# Mutations at a nanobody's interface with a Bacteroidota sorting-domain protein

The target is a secretion system C-terminal sorting domain-containing protein from unclassified Bacteroidota, and the sequence may cover just one domain. The site is a largely hydrophobic surface of strands and adjoining loops. All structures and effects on binding described here come from computation rather than experiment.

Target sequence: MSYNITFGINVITTGNENIFTEKQNISVFPNPSVTHTTINFSNPNNERFSLIIFNPIGQVVSKIDGIKNNSIRINTKDLKSGVYFFQLQNQYGIAGNGKFIRE

Starting nanobody: QVQLVESGGGLAQAGGSLRLSCAASGRLSSDTPMAWFRQPPGKEREFVAAGLWGFDYTYYADSVKGRFTISRDNAKNTVYLQMNSLKPEDTAVYYCAAGVLFAFTDPSVYDYWGQGTQVTVSS

A model of the two together, with the target as the first chain:
Amino acid sequence: MSYNITFGINVITTGNENIFTEKQNISVFPNPSVTHTTINFSNPNNERFSLIIFNPIGQVVSKIDGIKNNSIRINTKDLKSGVYFFQLQNQYGIAGNGKFIRE
Amino acid sequence: QVQLVESGGGLAQAGGSLRLSCAASGRLSSDTPMAWFRQPPGKEREFVAAGLWGFDYTYYADSVKGRFTISRDNAKNTVYLQMNSLKPEDTAVYYCAAGVLFAFTDPSVYDYWGQGTQVTVSS
């Protein structure tokens, strides 16, 4: 079973419709990160979000479920130096993507 | 349902170039990850290159870095693999695959594949 399809590659459609009704404006600070970074996003409808973080070869390094606020603080202390990618998801699919650098 | 169709394969001389295309039927999201794999004669399918378009990120197998470039044309729903400085070891059936973000170098996790295009590189 491919867990990538389960986590947010539910993006293949037969139409020209976007997966989300609205693109998120996501910010990440500090970036580069040393020990922590914070991902900020819009949550006007008070939805629950999940966050998936992965490394440059696609390995998931962190998943955080049940995010109800419009920000999430990430402990990056134990991550190796490099680029990391993240995907923010809600009940409708992918809400946003981003990346940060761990120094 | 998405169908992927590769084209652009053929015979090349060592040191030459080919450009492969992967056209998707139906609409993919502009953020849909795409990858190229290849299967050399008598070997397992192996990773070549990936485009994580939603992250403005590309990744290459060590054996093709600096020689191959993955790119896309958003208007045509088409992904390309530019193959330069070809070697006989690049001889394989080349496949495009779509829709996997996590573990994207692992062919066993992909559900959407093209039918493949043969690339043969002679000495």
């Amino acid at each position: 079973m491919s867990y990538n399809i389960t986590f947010g590659i539910n993006v293949i459609t037969t139409g020209n419709e976007n997966i989300f009704t609205e693109k998120q404006n996501i910010s990440v600070f500090p970036n580069p990160s040393v020990t922590h970074t914070t991902i900020n996003f819009s949550n006007p409808n008070n939805e629950r979000f999940s966050l998936i973080i992965f490394n440059p070869i696609g390995q998931v390094v962190s998943k955080i479920d049940g995010i109800k606020n419009n920000s999430i603080r990430i402990n990056t202390k134990d991550l190796k130096s490099g680029v990391y990618f993240f995907q923010l998801q809600n009940q409708y699919g992918i809400a946003g993507n981003g990346k940060f650098i761990r120094e | 349902q998405v169908q992927l169709v590769e084209s652009g394969g053929g015979l090349a001389q060592a040191g030459g170039s080919l450009r492969l295309s992967c056209a998707a039927s139906g609409r993919l999201s502009s953020d849909t990850p795409m990858a190229w794999f290849r299967q050399p004669p008598g070997k397992e399918r192996e990773f070549v290159a990936a485009g994580l378009w939603g992250f403005d990120y590309t990744y290459y197998a060590d054996s093709v870095k600096g020689r191959f470039t993955i790119s896309r044309d958003n208007a045509k729903n088409t992904v390309y693999l530019q193959m330069n400085s070809l070697k006989p070891e690049d001889t394989a059936v080349y496949y495009c695959a779509a829709g996997v973000l996590f573990a994207f170098t692992d062919p066993s996790v992909y559900d959407y594949w093209g039918q493949g295009t043969q690339v043969t590189v002679s000495s």

In the starting design, the binder's CDR2 loop lays Phe55 against target strand residues Phe54, Phe85, Phe86, Asn97 and Gly98. In CDR3, binder Leu101 and Phe102 also meet target Phe54. Binder Tyr57, Tyr59, Ala103 and Phe104 gather around the target's Pro56–Gly58 loop, while CDR1 reaches target Ile12, Thr14, Gly15 and Lys23.

## Trial 1: Tyr57→Ile + Phe102→His

Tyr57→Ile + Phe102→His scores far below the starting design. Originally, binder Tyr57 hydrogen-bonds to the backbone of target Pro56, and binder Phe102 sits among target Phe7, Ile52, Phe54 and Val60. Isoleucine has no hydroxyl for such a bond, and histidine brings polarity to an oily patch. Either could be costly, but the variant cannot be placed reliably on the target.

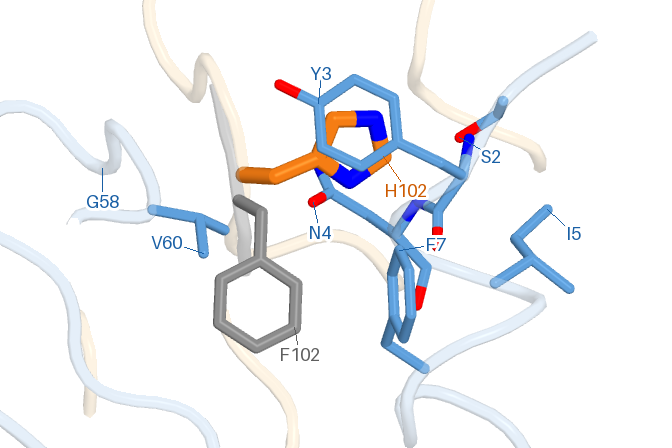
Phe102→His overlaid on the earlier pose, with the old side chain gray, the new one orange and target residues, including Phe7, Gly58 and Val60, blue. Throughout, dashed lines are the polar contacts of just the one model drawn; the text goes by what most predictions agree on, which may be fewer bonds.

## Trial 2: Tyr57→Leu + Val100→Leu + Ala103→Tyr

Tyr57→Leu + Val100→Leu + Ala103→Tyr is expected to hurt the starting design. Binder Val100 has no stable contact to lose, whereas Ala103 shares a backbone hydrogen bond with target Gly58. The variant's binding geometry is uncertain. Losing the Tyr57 hydroxyl or adding bulk beside the target loop may be responsible.

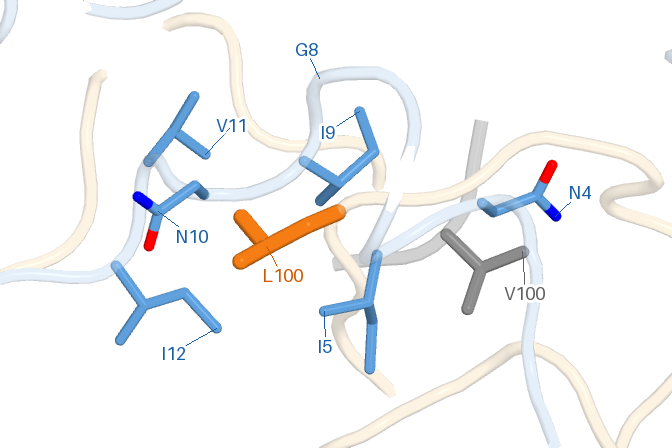
Val100→Leu overlaid on the earlier pose, near target Ile9, Asn10, Val11 and Ile12.

## Trial 3: Phe55→Ser + Val100→His + Leu101→Trp

By the score, Phe55→Ser + Val100→His + Leu101→Trp is far inferior to the starting design. Small, polar serine probably cannot cover the target Phe54 and Phe85 surface as binder Phe55 does, and tryptophan may crowd the spot where Leu101 meets target Phe54. No dependable model of the complex emerges to test these ideas.

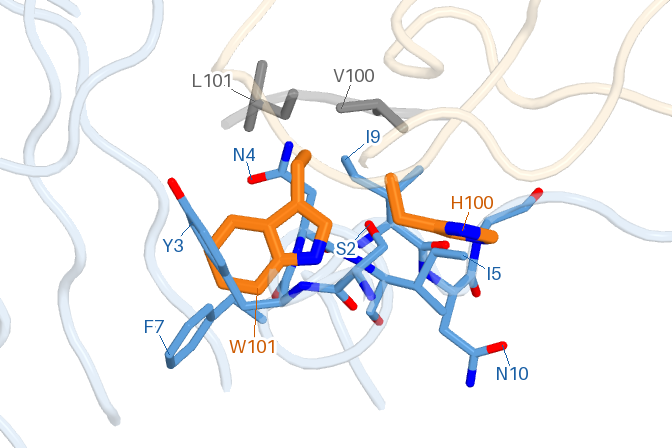
Val100→His + Leu101→Trp overlaid on the earlier pose, near target Phe7, Ile9 and Val11.

## Trial 4: Asp31→Asn + Phe102→Tyr + Asp111→Gln

Asp31→Asn + Phe102→Tyr + Asp111→Gln scores above the starting design and becomes the best design so far. In a shifted pose, binder Tyr102 retains the packing against target Ile52, Phe54 and Val60, exchanges Phe7 for Gly8 and Ile9, and hydrogen-bonds to the Gly8 backbone. Binder Asn31 gives up the salt bridge to target Lys23, and position 111 makes no lasting contact either way. Adding a hydroxyl while keeping the ring is a plausible benefit, though removing two negative charges may also matter.

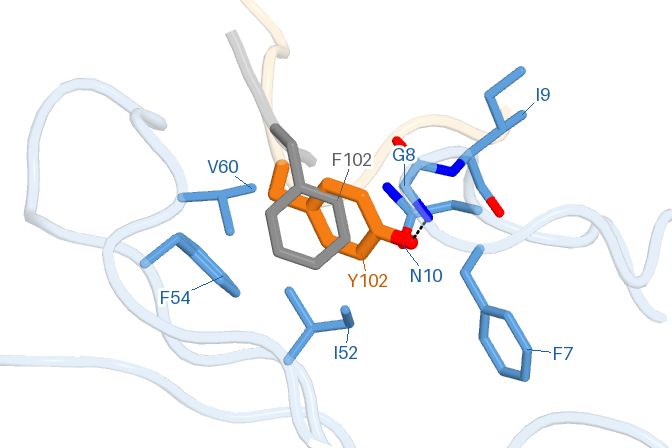
Phe102→Tyr with target Gly8, Ile9, Ile52, Phe54 and Val60.

## Trial 5: Tyr102→Phe + Phe104→Leu

Tyr102→Phe + Phe104→Leu is computed to be strongly unfavorable against the best design so far. The reversion removes the hydroxyl available to target Gly8, and leucine replaces the ring lying on target Ile57 and Gly58. The new contacts cannot be assigned with confidence. Since the starting design accommodates Phe102, suspicion falls on Leu104, although it is not tested alone.

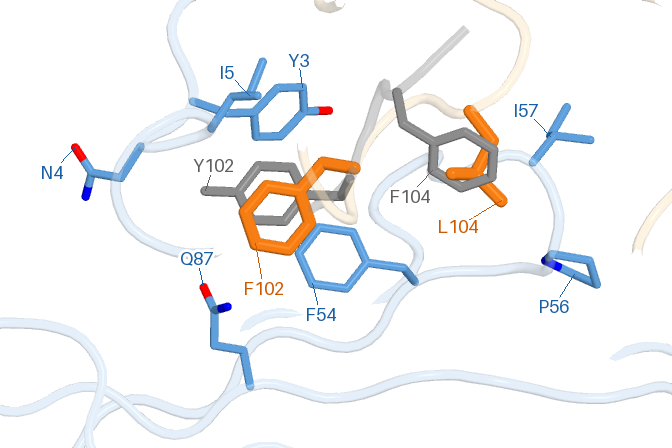
Tyr102→Phe + Phe104→Leu with target Phe54, Pro56, Ile57 and Gln87.

## Trial 6: Ser30→Ala + Tyr59→Phe

Ser30→Ala + Tyr59→Phe scores about level with the best design so far and is not carried forward. Binder position 30 has no persistent partner in either form. Binder Phe59 rests against target Ile57 just as the tyrosine does, suggesting that this contact relies on the ring and can spare the hydroxyl.

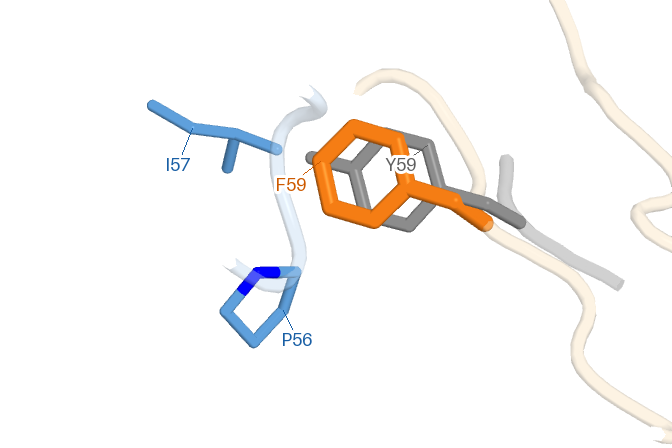
Tyr59→Phe beside target Pro56 and Ile57.

## Trial 7: Gly99→Leu

Gly99→Leu alone scores far below the best design so far. Binder Gly99 only grazes target Asn10, Val11 and Ile12, yet with leucine the nanobody has no well-defined placement. Glycine takes little room and permits unusual backbone angles, so a branched side chain here may crowd the interface or distort CDR3.

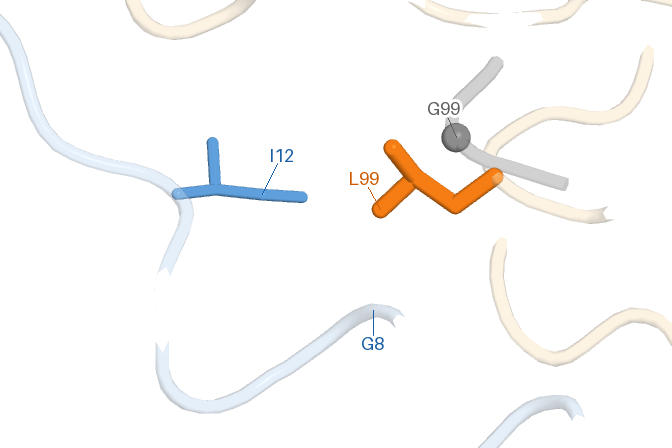
Gly99→Leu near target Gly8 and Ile12.

## Trial 8: Leu28→Thr + Phe55→Leu

Leu28→Thr + Phe55→Leu is expected to help, and both mutations join the best design so far. Binder Leu55 preserves the contacts with target Phe54, Phe85, Asn97 and Gly98, and its backbone gains a hydrogen bond to target Lys99. Binder Thr28 lets go of target Ile12. As the pose shifts, binder Arg27 reaches target Glu17, and binder Tyr102 trades target Gly8 for Gln87. Leucine, smaller but still hydrophobic, may let CDR2 settle more closely, though its effect cannot be separated from that of Thr28.

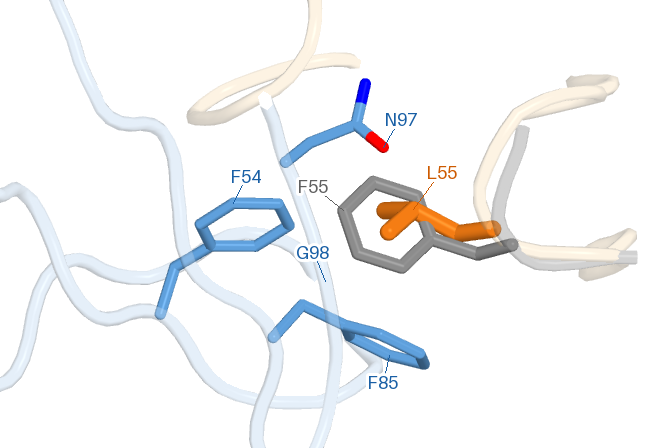
Phe55→Leu with target Phe54, Phe85, Asn97 and Gly98, the old binder overlaid on the new pose.

## Trial 9: Val100→Leu + Leu101→Phe

Val100→Leu + Leu101→Phe is much inferior by the score to the best design so far. Binder position 100, previously unengaged, now meets target Phe7 and Ile94. Binder Phe101 keeps target Phe54, Gln87 and Asn97, adds Ile94, and hydrogen-bonds through its backbone to Gln87. The pose moves, bringing binder Leu52 onto target Phe54 and parting binder Arg27 from target Glu17. These changes, mostly gains, do not explain the drop.

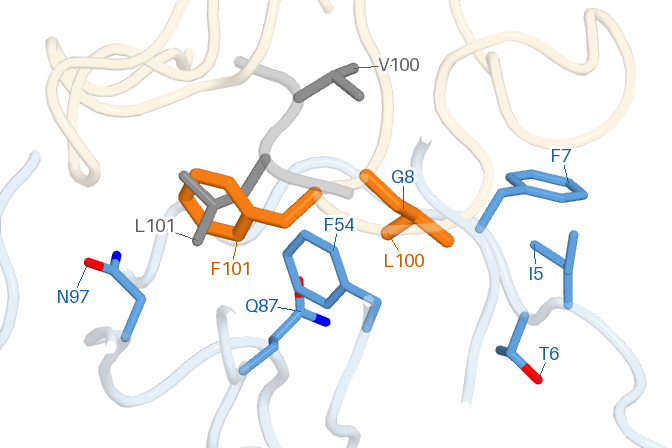
Val100→Leu + Leu101→Phe with target Phe7, Phe54, Gln87 and Asn97.

## Trial 10: Pro33→Lys

Pro33→Lys is computed to be unfavorable and is set aside. Binder Pro33 lies against target Phe20, whereas lysine merely brushes target Ile94. In the shifted pose, binder Leu52 gains target Phe54 and the Leu101 backbone bonds to target Gln87, but binder Arg27 loses target Glu17. Proline's rigid, uncharged ring may help position the surrounding loops.

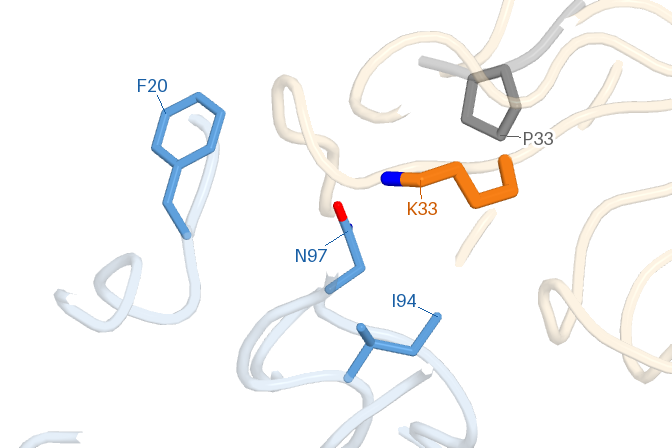
Pro33→Lys with target Phe20, Ile94 and Asn97.

## Trial 11: Leu55→Phe + Thr105→Glu

With Leu55→Phe + Thr105→Glu, the nanobody scores far below the best design so far. The reversion may disturb the backbone bond from binder Leu55 to target Lys99. Glutamate, meanwhile, puts a charge where binder Thr105 lightly touches hydrophobic target Ile57. Both explanations remain tentative because the variant lacks a trustworthy pose.

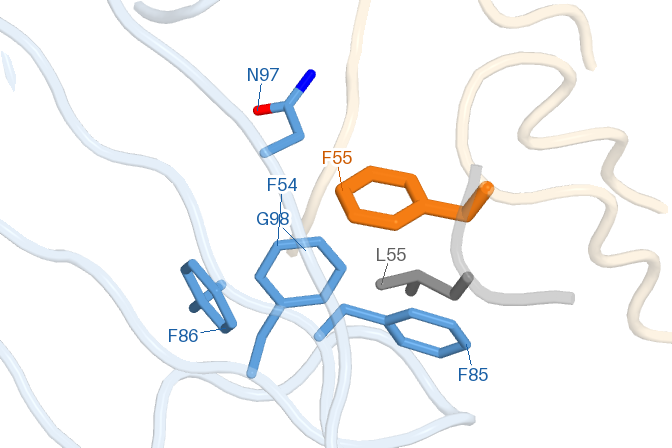
Leu55→Phe with target Phe54, Phe85, Phe86, Asn97 and Gly98.

## Trial 12: Tyr102→Gln

Tyr102→Gln is expected to hurt the best design so far considerably. Glutamine still reaches target Ile52, Phe54 and Val60 but loses Gln87, and the accompanying shift takes binder Leu55 off target Phe54. This single mutation isolates position 102. A flexible polar amide appears to be a poor substitute for a broad aromatic face, even when it touches the same hydrophobic residues.

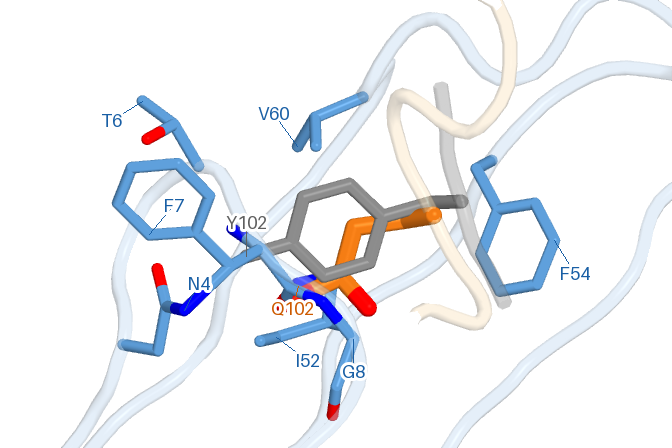
Tyr102→Gln with target Phe7, Ile52, Phe54 and Val60.

## Trial 13: Val109→Met

Val109→Met is superior by the score and is added to the best design so far. Binder Val109 has no consistent contact, while the longer methionine just reaches target Phe7 and Ile9. The pose adjusts, and binder Leu101 picks up target Ile94. Methionine's own contact is faint, so the benefit may come partly from this reseating of CDR3.

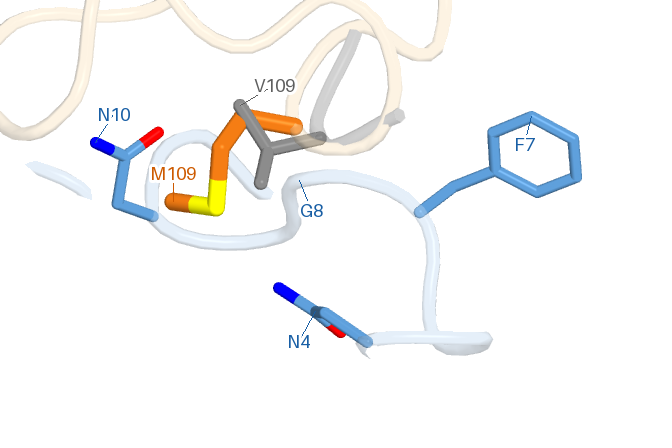
Val109→Met near target Asn4, Phe7, Gly8 and Asn10, the old binder overlaid on the new pose.

## Trial 14: Arg27→Leu

Arg27→Leu is computed to be roughly neutral, and the best design so far keeps its arginine. By this stage binder Arg27 no longer holds a stable contact, and leucine finds none despite a shift in pose. This CDR1 position seems to contribute little to the current interface.

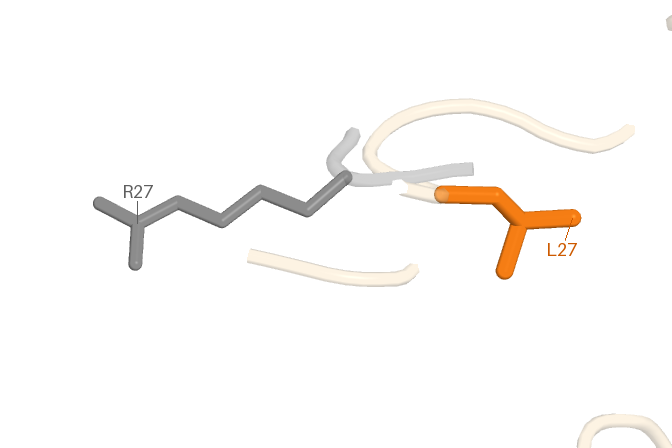
Arg27→Leu, the old binder overlaid on the new pose, with no target residue near enough to draw.

## Trial 15: Tyr102→Arg + Ala103→Val + Tyr110→Gly

Tyr102→Arg + Ala103→Val + Tyr110→Gly scores far below the best design so far. Arginine brings charge to the position facing target Ile52, Phe54 and Val60, and valine adds branching beside the backbone bond to target Gly58. Binder Tyr110 has no regular target partner but may support CDR3. Any of these changes could contribute, and the resulting arrangement is unresolved.

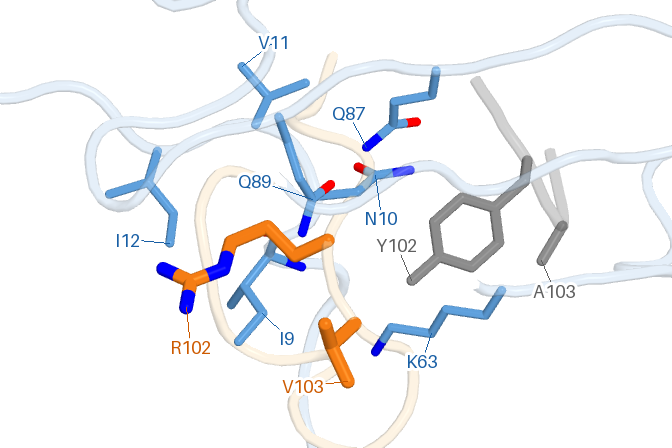
Tyr102→Arg + Ala103→Val overlaid on the earlier pose, with target Ile9, Val11, Lys63 and Gln87.

## Trial 16: Pro33→Asp + Asp56→Tyr + Ala103→Lys

By the score, Pro33→Asp + Asp56→Tyr + Ala103→Lys is inferior to the best design so far. Binder position 33 now lacks a steady contact with either side chain, and position 56 only skims target Lys99 in both forms. Binder Lys103 keeps the backbone bond to target Gly58 and adds packing against Val60. The nanobody adopts a different pose, but these local contacts do not account for the decline.

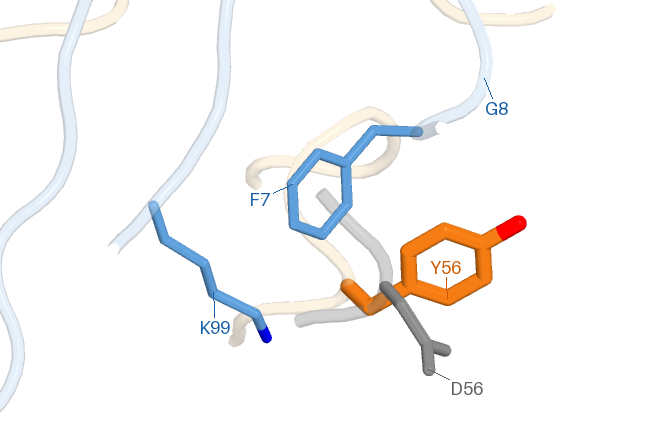
Asp56→Tyr with target Phe7, Gly8 and Lys99.

## Trial 17: Leu55→Phe + Phe104→Tyr

Leu55→Phe + Phe104→Tyr is computed to be highly unfavorable and is not kept. The larger ring again replaces the leucine whose backbone bonds to target Lys99. Tyrosine adds a hydroxyl that may lack room or a partner against target Pro56, Ile57 and Gly58. No reliable pose is found, and neither mutation can be blamed alone.

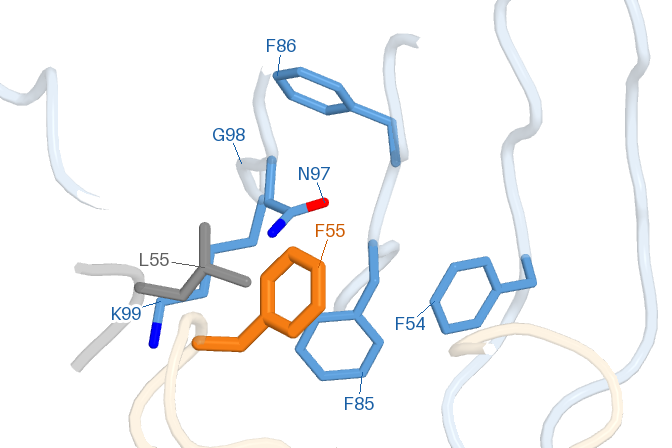
Leu55→Phe with target Phe54, Phe85, Asn97 and Lys99.

## Trial 18: Tyr102→Leu + Ala103→His

Tyr102→Leu + Ala103→His is expected to hurt greatly, leaving the best design so far unchanged. Leucine is hydrophobic but lacks the flat ring that binder Tyr102 presents to target Ile52, Phe54, Val60 and Gln87. Histidine may hinder the close backbone approach to target Gly58. With the variant's position uncertain, both readings are inferences.

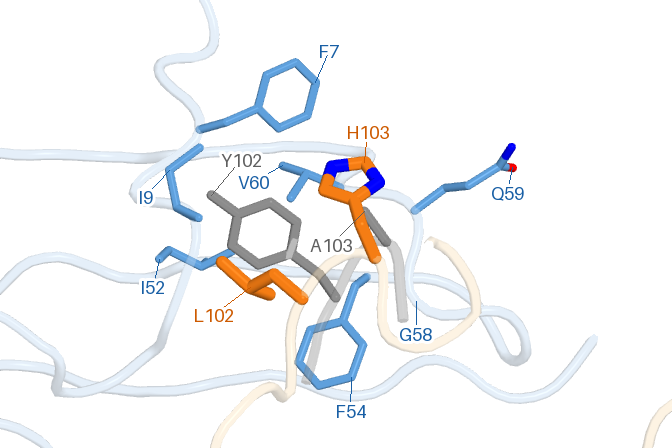
Tyr102→Leu + Ala103→His with target Ile52, Phe54, Gly58 and Val60.

## The resulting design

The overall best design comes from trial 13 and carries Leu28→Thr + Asp31→Asn + Phe55→Leu + Phe102→Tyr + Val109→Met + Asp111→Gln. It scores far above the starting design, and its interface is predicted with confidence.

Final nanobody: QVQLVESGGGLAQAGGSLRLSCAASGRTSSNTPMAWFRQPPGKEREFVAAGLWGLDYTYYADSVKGRFTISRDNAKNTVYLQMNSLKPEDTAVYYCAAGVLYAFTDPSMYQYWGQGTQVTVSS

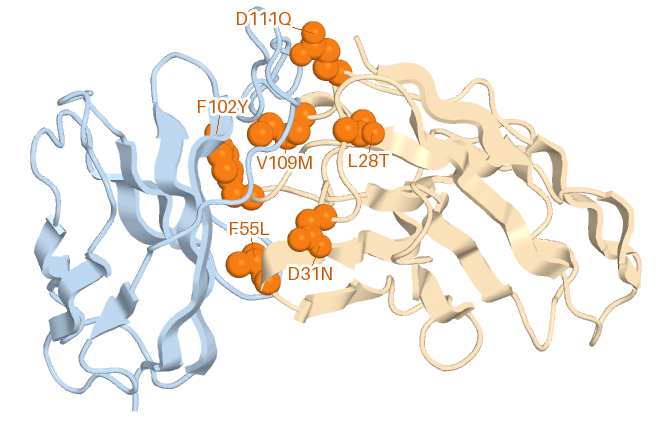
The final complex, with the target pale blue, the binder pale orange and side chains that differ from the start as orange spheres.

## What this target wants from a binder

The predictions favor a mostly hydrophobic interface carried by CDR2 and CDR3 around target Phe54, with no lasting CDR1 contacts. On the strands, they favor aromatic Tyr102 against target Ile52, Phe54, Val60 and Gln87, and medium-sized aliphatic side chains at binder positions 55 and 101. Leu55 covers target Phe54 and Phe85 while its backbone bonds to Lys99, and Leu101 spans target Phe54, Gln87, Ile94 and Asn97. Methionine is preferred to valine at binder position 109, at the interface's edge.

Along the target's Pro56–Gly58 loop, the favored designs keep binder Tyr57 hydrogen-bonded to the Pro56 backbone, a small Ala103 paired with the Gly58 backbone, and Phe104 lying over the loop. Either tyrosine or phenylalanine appears to serve at binder position 59. The preferences at these positions, and at 55 and 101, rest on combined mutations and are less certain.

The clearest changes to avoid are those that score poorly alone: glutamine for Tyr102, leucine for Gly99 and lysine for Pro33. The predictions also disfavor enlarging binder positions 100 and 101 together, even when the larger side chains touch more of the target.